Q: The target is a bacterial lipoate–protein ligase: MWRYFSEDRVSDYFGLAADETMALRVGKNQSPPILRLYTYRSNSALVGRFQRIENELNLNFCETQGISVNRRPTGGGAILMGEDQLGVAWMLREWEGCRAPRELMKHFAATLCEGLNSFGIDAKFRGKNDLEVEGRKIAGLGIHSNAAGGYLFHCSLLVGLDVTLMLKALNVPVEKLEAKKLQSIEGRITTVRKELDQNISLNEVRDTLKKSFGKYFGIDFQKDHYTQEEQSAIAEMETSKYLNREWIYQKVEVPDLSGESCQMTPAGLIDVRVTMAGRQIKAVFIGGDFFAGESAVADIEGSLRWHSSEPEAIRKTLDPIYIRREDDLSFLPVEILCEAVLKAIESAQAIADGNTSGYGCFVNPQGANEESQHP

The starting minibinder is: MIINFDGYTIVIFDSSRELRKFLRLFRFFGSFDDEEFRFYRIRFGGRELYVLVVSEKYDEFVDELLEFI

The predicted pose of the binder on its target:
Amino acid sequence: MWRYFSEDRVSDYFGLAADETMALRVGKNQSPPILRLYTYRSNSALVGRFQRIENELNLNFCETQGISVNRRPTGGGAILMGEDQLGVAWMLREWEGCRAPRELMKHFAATLCEGLNSFGIDAKFRGKNDLEVEGRKIAGLGIHSNAAGGYLFHCSLLVGLDVTLMLKALNVPVEKLEAKKLQSIEGRITTVRKELDQNISLNEVRDTLKKSFGKYFGIDFQKDHYTQEEQSAIAEMETSKYLNREWIYQKVEVPDLSGESCQMTPAGLIDVRVTMAGRQIKAVFIGGDFFAGESAVADIEGSLRWHSSEPEAIRKTLDPIYIRREDDLSFLPVEILCEAVLKAIESAQAIADGNTSGYGCFVNPQGANEESQHP
Amino acid sequence: MIINFDGYTIVIFDSSRELRKFLRLFRFFGSFDDEEFRFYRIRFGGRELYVLVVSEKYDEFVDELLEFI
Repeated sequence: MWRYFSEDRVSDYFGLAADETMALRVGKNQSPPILRLYTYRSNSALVGRFQRIENELNLNFCETQGISVNRRPTGGGAILMGEDQLGVAWMLREWEGCRAPRELMKHFAATLCEGLNSFGIDAKFRGKNDLEVEGRKIAGLGIHSNAAGGYLFHCSLLVGLDVTLMLKALNVPVEKLEAKKLQSIEGRITTVRKELDQNISLNEVRDTLKKSFGKYFGIDFQKDHYTQEEQSAIAEMETSKYLNREWIYQKVEVPDLSGESCQMTPAGLIDVRVTMAGRQIKAVFIGGDFFAGESAVADIEGSLRWHSSEPEAIRKTLDPIYIRREDDLSFLPVEILCEAVLKAIESAQAIADGNTSGYGCFVNPQGANEESQHP
Repeated sequence: MIINFDGYTIVIFDSSRELRKFLRLFRFFGSFDDEEFRFYRIRFGGRELYVLVVSEKYDEFVDELLEFI
């Protein structure tokens, strides 16, 4: 029997802290699997675990509009969560002996799609991060794994949405667009209410999704409440992370930034920054909207400190990490990560040689530092 | 700058910042087969150009996103 939580109007820091804390307790075998379905009390703009908040959110707009900002423990891209977005959190260690996160994600997505299909909404899981209806985004998916072996699968389902508000909060300069162009962009996003052409309640949607999980997995739910111990652990998580500016903003000062790359890849958008000491890698900083275990990314970054910049040497260092951290890195293939790192190094070498183009990373937007070594 | 060639659309950016902004929007709004695009960095005349090559089926989407750049 799985535990079921149904909550409305939670704060961003409680919603995030409850998700992570309860996934950790599931990982420690202190709770059976959990399904949490919830809404936020007010609009919250949430970046993914590895994203740079200053790139993804219009922080000034969020502040003036009373939109809170935070950082999810899951990967993926920035989202807006409020009263009309249903959070779906699924927490488990394994299903029928399967611990493979890519397979578990397929189950999560299939269950959500079946729930939506029961309304007559032909939702499909295409790509890594989204559920779509005829190419239009209706939900974003995420995953987080913890050291105790627990998984948190998360969906932000768009039951309703003020698309213009979301775009402004997520740093999309909609004011630059003619109304016709804005309508076209807004049409790439849909909602349950738009697909049904009716104002369906959040409760009806959440009841349908709960039934879909019960049917798909052949399980019964026990509607439950947080124990005193669980409440205390959630409060501690709020204080340590989701009320902590260092977690939320994760400002990484890179005063000696030598190069960078930004790559659209099958794993998502990968943003790599590198500092160099001569021809050696001094440090690497890996970000983006990919899915990966936090500690696995840290291992990669740490393994490349004061390291040869040669492609073969880099791959040789990463391969053992990928074997050791296979589940944590299953959504971020080594070939893709290596290429992103090498592109950042290539950028740094071009700048160092005085062959700069208009490479406008952080310090020189003109081409003076980007002159290449042209033959 | 946009060039259409042989079933592909080629977008050229003269700064990595504009490329990053474009790719973020492309990722946010789009769902696509990742094998349908390529990214290149070209050094030419003391300049670095950032070139994105995508299937022409994304032409309308590309045009829409370039309005933000």

All structures and binding outcomes here are computed, not measured.

What does the binder mutation Asp34Pro do?

A: Asp34 lies in a loop against the target's Thr265 and Pro266. The variant is about level by the score, so the start remains the running best. The binder shifts, but proline keeps both contacts, suggesting that they need no charge.

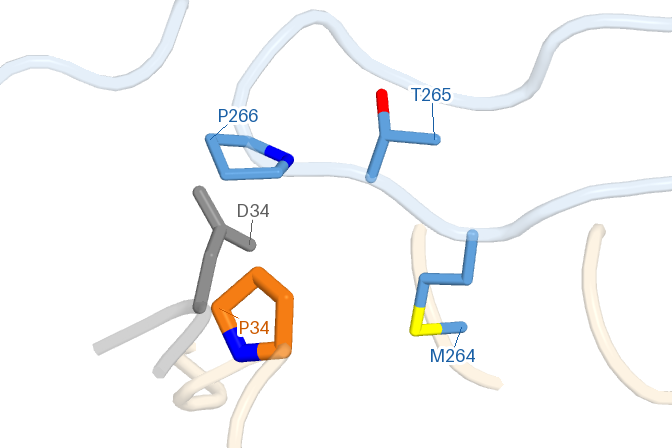
Asp34Pro, with the old side chain gray, the new one orange, and target Met264, Thr265 and Pro266 blue. In every panel, a dashed line is a polar contact in that particular model; only those that persist from model to model count as bonds in the text.

Q: What about Glu60Lys, in helix 2?

A: Glu60 has no steady target contact. Predicted binding is essentially unchanged, and the mutation is dropped. In a shifted pose, lysine only grazes target Ser184, probably too peripheral for the charge reversal to matter.

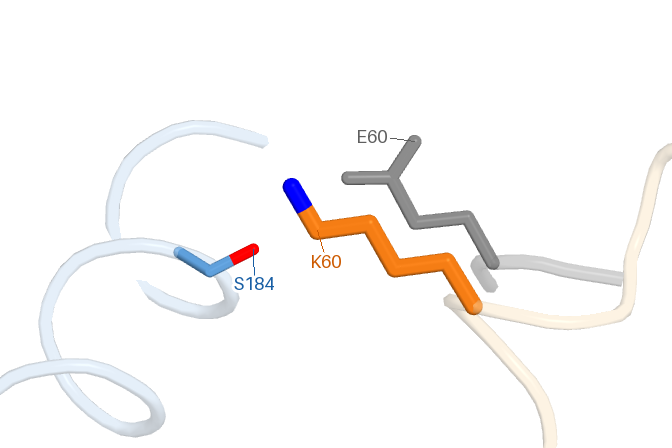
Glu60Lys beside target Ser184.

Q: And Leu25Val together with Arg41Tyr?

A: Leu25, in helix 1, rests on target Val172, while Arg41, in strand 3, brushes target Glu346 and Ser347. This variant is expected to be a weaker binder and is set aside. It cannot be placed reliably on the target, so contacts do not explain the result.

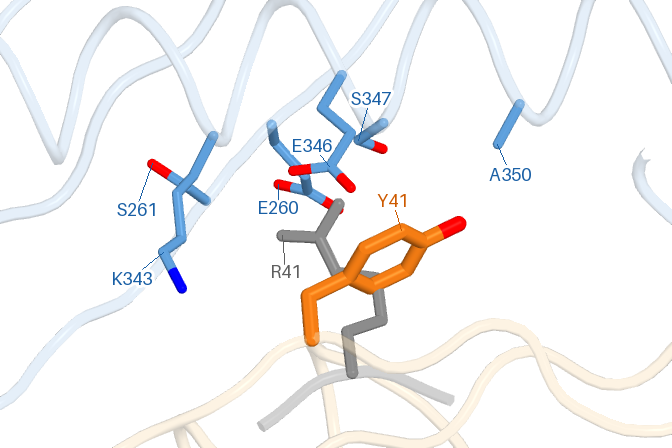
Arg41Tyr near target Lys343, Glu346 and Ser347.

Q: How does Asp34Leu fare?

A: Replacing the loop aspartate beside target Thr265 and Pro266 makes little difference by the score, so Asp34 stays. The pose moves and leucine also reaches target Met264, but that extra hydrophobic contact apparently adds little.

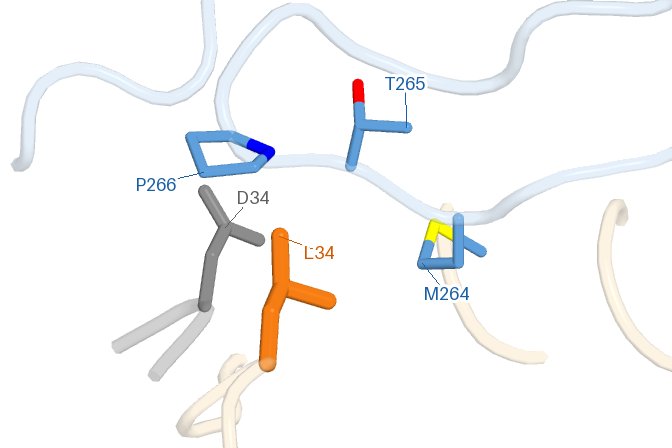
Asp34Leu with target Met264, Thr265 and Pro266.

Q: What happens with Phe68Leu?

A: Phe68, in helix 2, sits on a hydrophobic target patch of Val172, Pro173, Leu177 and Ile185. The variant is superior by the score and becomes the running best. Leucine keeps all but Ile185, and the binder resettles: its Phe61 meets target Ile185, its Phe28 meets Leu167, and its Glu64 trades a salt bridge with Arg188 for contact with Lys181. The smaller side chain may let its neighbours fit more closely.

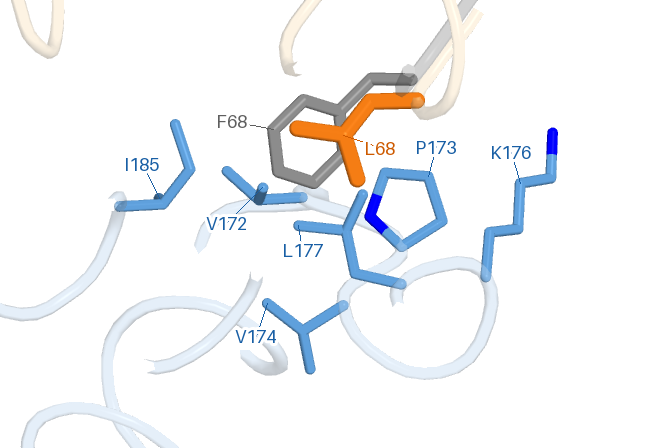
Phe68Leu among target Val172, Pro173, Leu177 and Ile185.

Q: What of Arg24Leu with Arg43Lys?

A: Arg24, in helix 1, forms a salt bridge with target Glu56 and hydrogen bonds to the target backbone at Leu170 and Asn171. Arg43, in strand 3, lies against target Ala350 and Tyr359. A far weaker binder is expected, and neither mutation is kept. The pose shifts, Leu24 touches Glu56 without those polar bonds, and Lys43 merely skims target Gly354. Losing the Arg24 network is the likeliest cause, though the pair does not isolate it.

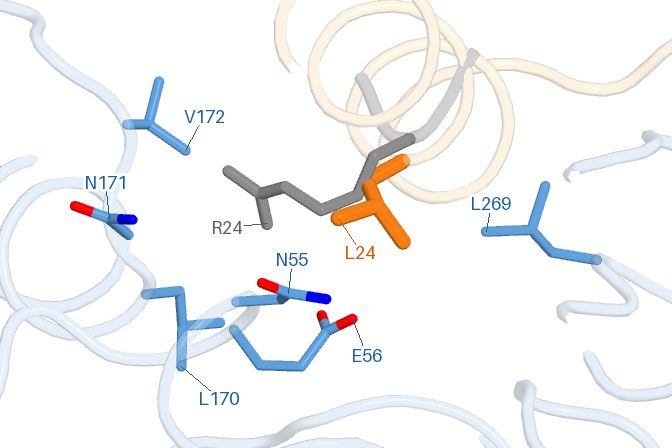
Arg24Leu with target Glu56, Leu170 and Asn171.

Q: And Arg43Glu alone?

A: This replaces the same arginine against target Ala350 and Tyr359. By the score it is roughly a tie, and the running best stands. Glutamate finds no steady partner, and binder Phe39 leaves target Gln263 as the pose adjusts. The arginine's contacts appear dispensable.

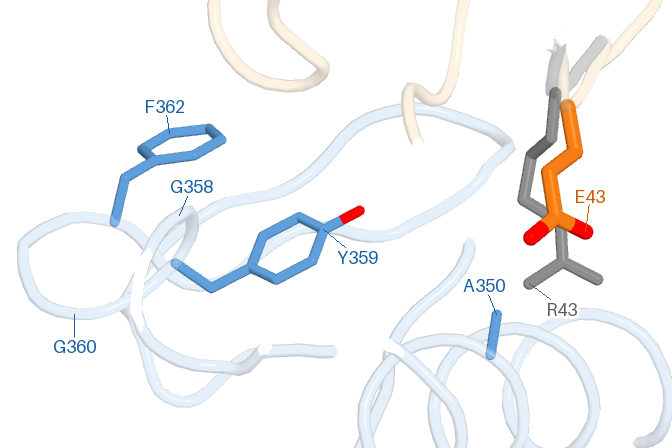
Arg43Glu near target Ala350 and Tyr359.

Q: What does Arg41Gln do?

A: In the running best, Arg41 forms a salt bridge with target Glu346. The variant is expected to be a stronger binder and is carried forward. Glutamine hydrogen-bonds to target Gln263 and lies against Lys343, while the shifted pose pairs binder Asp33 with target Arg126 and brings binder Phe29 onto Ile189. A neutral amide may suit a spot beside lysine better than a positive charge does.

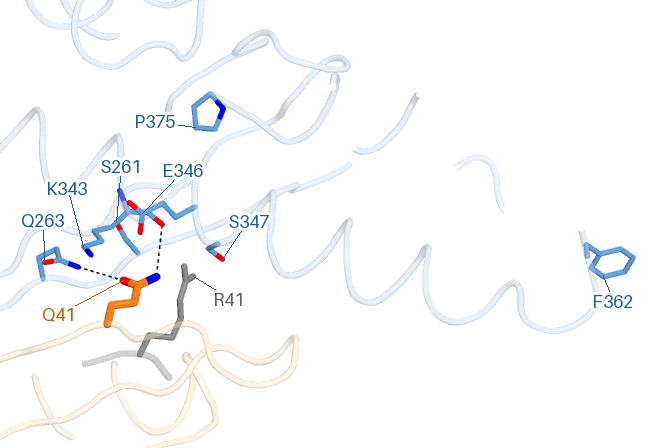
Arg41Gln with target Gln263, Lys343 and Glu346.

Q: How about Glu64Ile?

A: Glu64, in helix 2, touches target Lys181 and Ile185 and hydrogen-bonds to Ser184. Expected binding stays about the same, so glutamate remains. Isoleucine gives up the hydrogen bond and adds target Leu177, plausibly an even trade.

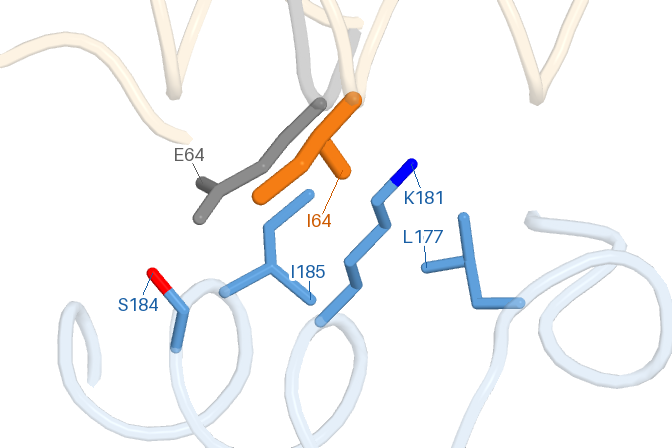
Glu64Ile among target Leu177, Lys181, Ser184 and Ile185.

Q: And Asp33Glu?

A: Asp33 pairs with target Arg126 from the binder's loop. The variant is neither superior nor inferior by the score and is not kept. Binder Phe29 loses target Ile189, but glutamate preserves the salt bridge, which seems to accept either length of acid.

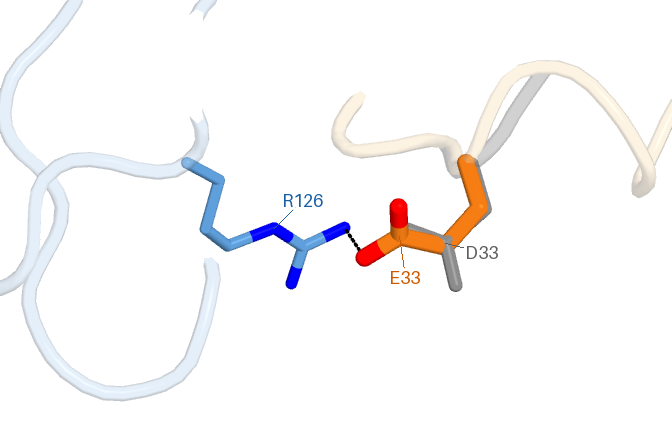
Asp33Glu beside target Arg126.

Q: What comes of Phe28Leu?

A: Phe28, in helix 1, nestles against target Met166, Leu167, Leu170 and Ile189. No real change in binding is predicted, and phenylalanine stays. Leucine makes only glancing contacts, but binder Ser31 gains hydrogen bonds to target Asn129 and Asp130, which may offset the lost packing.

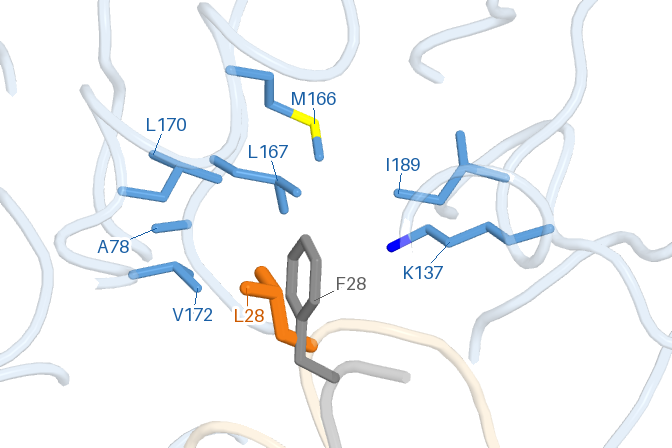
Phe28Leu with target Met166, Leu167, Leu170 and Ile189.

Q: What about Arg27Leu combined with Arg43Glu?

A: Arg27, in helix 1, lies along target Met264 and Leu269, hydrogen-bonds to Asn129 and forms a salt bridge with Asp289. Arg43 now touches target Ala350 and pairs with Asp353. By the score this variant is superior, and both mutations join the running best. Leu27 keeps Met264 and Leu269, Glu43 has no steady contact, and binder Leu19 gains target Cys262. Since Arg43Glu alone is neutral in an earlier background, Leu27 probably drives the gain, perhaps by covering hydrophobic surface without burying a charge.

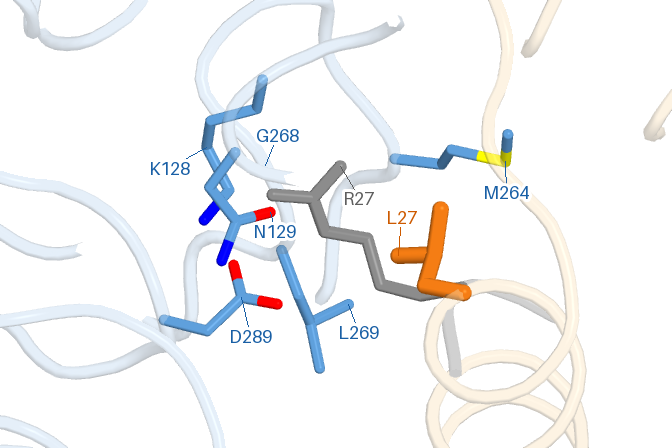
Arg27Leu with target Asn129, Met264, Leu269 and Asp289.

Q: And Asp34Asn with Glu48Asp?

A: Asp34 now touches target Pro266, and Glu48, in strand 4, rests on target Ser347. The pair is inferior by the score and is discarded. Asn34 keeps its contact and Asp48 hydrogen-bonds to Ser347, but binder Ser31 loses its packing against target Arg126 and its hydrogen bond to Asp130. That loosening may be the cost, though neither mutation can be singled out.

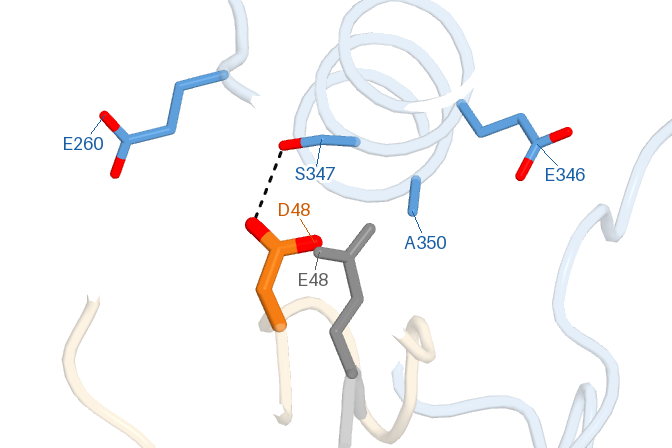
Glu48Asp near target Glu346, Ser347 and Ala350.

Q: How do Phe28Glu and Phe61Leu fare together?

A: Phe28 contacts target Met166, Leu170 and Ile189, while Phe61, in helix 2, contacts Ile185 and Arg188. The prediction is a weaker binder, so both phenylalanines stay. Glu28 exchanges its hydrophobic partners for a salt bridge with target Lys137, and Leu61 holds only Arg188. The new charge pair probably cannot repay the packing lost across both positions.

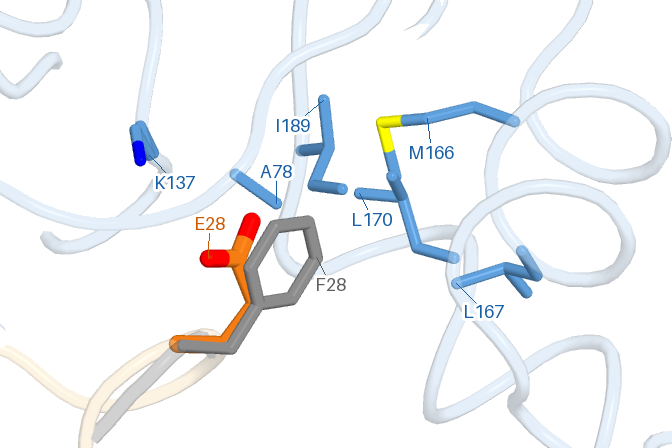
Phe28Glu with target Lys137, Met166, Leu170 and Ile189.

Q: What does Gly30Ala do?

A: Gly30, in the loop just after helix 1, lightly touches target Asp130. The variant is inferior by the score, and glycine is retained. Alanine has no steady partner, and nearby contacts rearrange: binder Phe28 swaps target Ile189 for Leu167, and binder Phe32 replaces Asp34 on target Pro266. The turn may need glycine's backbone freedom.

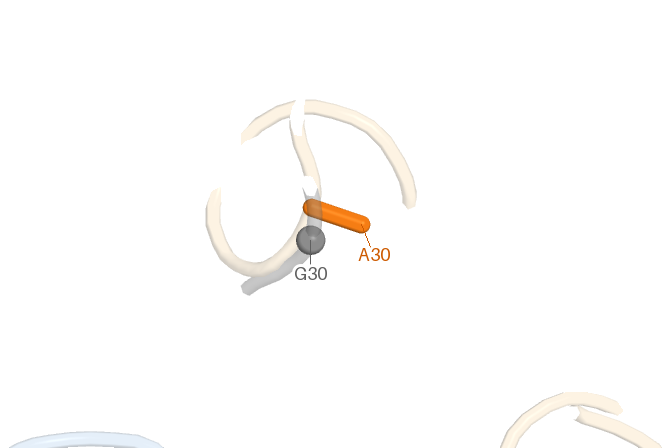
Gly30Ala, with no target residue close enough to draw.

Q: And Asp34Pro on the current running best?

A: Here Asp34 rests on target Pro266. This time the variant is expected to be a weaker binder, and it is dropped. Proline keeps that contact, but binder Leu27 loses target Met264. A stiffer loop, tolerated in the starting design, may disturb the packing of this one.

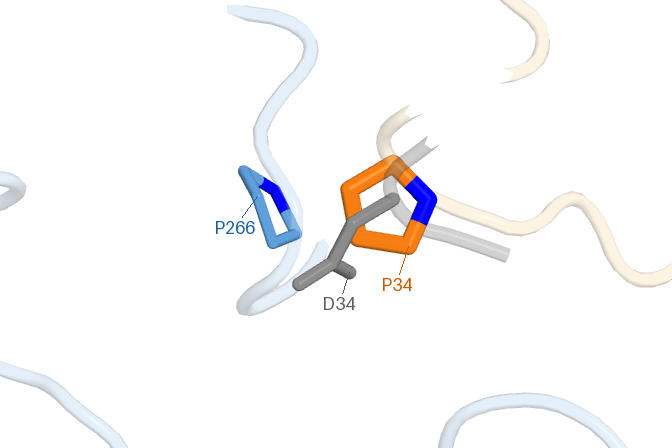
Asp34Pro beside target Pro266.

Q: Which design is best overall?

A: The one carrying Arg27Leu, Arg41Gln, Arg43Glu and Phe68Leu. It is far superior to the start by the score, and its interface is confidently predicted: MIINFDGYTIVIFDSSRELRKFLRLFLFFGSFDDEEFRFYQIEFGGRELYVLVVSEKYDEFVDELLELI

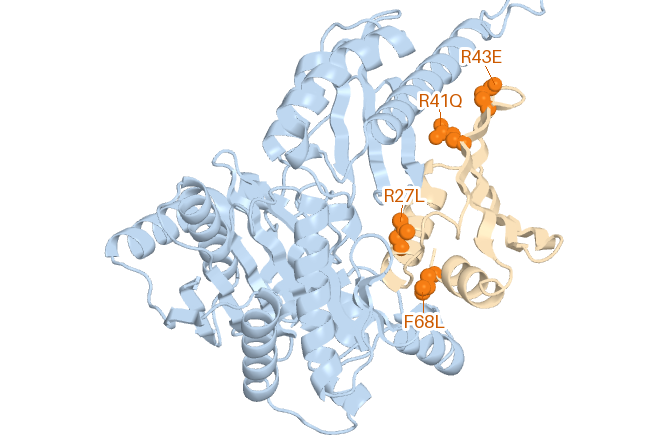
The final complex, with the target pale blue, the binder pale orange and the mutated side chains as orange spheres.

Q: What does this target want from a binder?

A: The predictions favor hydrophobic cover for two target surfaces. Binder Leu19, Leu23, Phe26, Leu27, Phe32, Phe37, Phe39 and Leu52 gather around target Cys262, Met264 and Leu269. Binder Leu25, Phe28, Phe29, Phe61 and Leu68 cover the patch that includes target Leu170, Val172, Leu177, Ile185 and Ile189. Bulk is not always an advantage: leucine is preferred to phenylalanine at binder position 68 and tolerated at 28.

Around these surfaces, they favor matched polar groups. Binder Arg24 engages target Glu56 and nearby backbone, and binder Arg20 pairs with target Glu260 and Asp271. The binder's Ser31 bonds to target Asp130 and Glu132, an acid at its position 33 meets Arg126, and its neutral Gln41 bonds to Gln263. Binder positions 43, 60 and 64 look more permissive.

They disfavor alanine in place of Gly30 and, in the final design, proline at 34. Paired mutations also caution, less directly, against removing Arg24, putting a charge at 28 while shrinking Phe61, or combining Leu25Val with Arg41Tyr or Asp34Asn with Glu48Asp.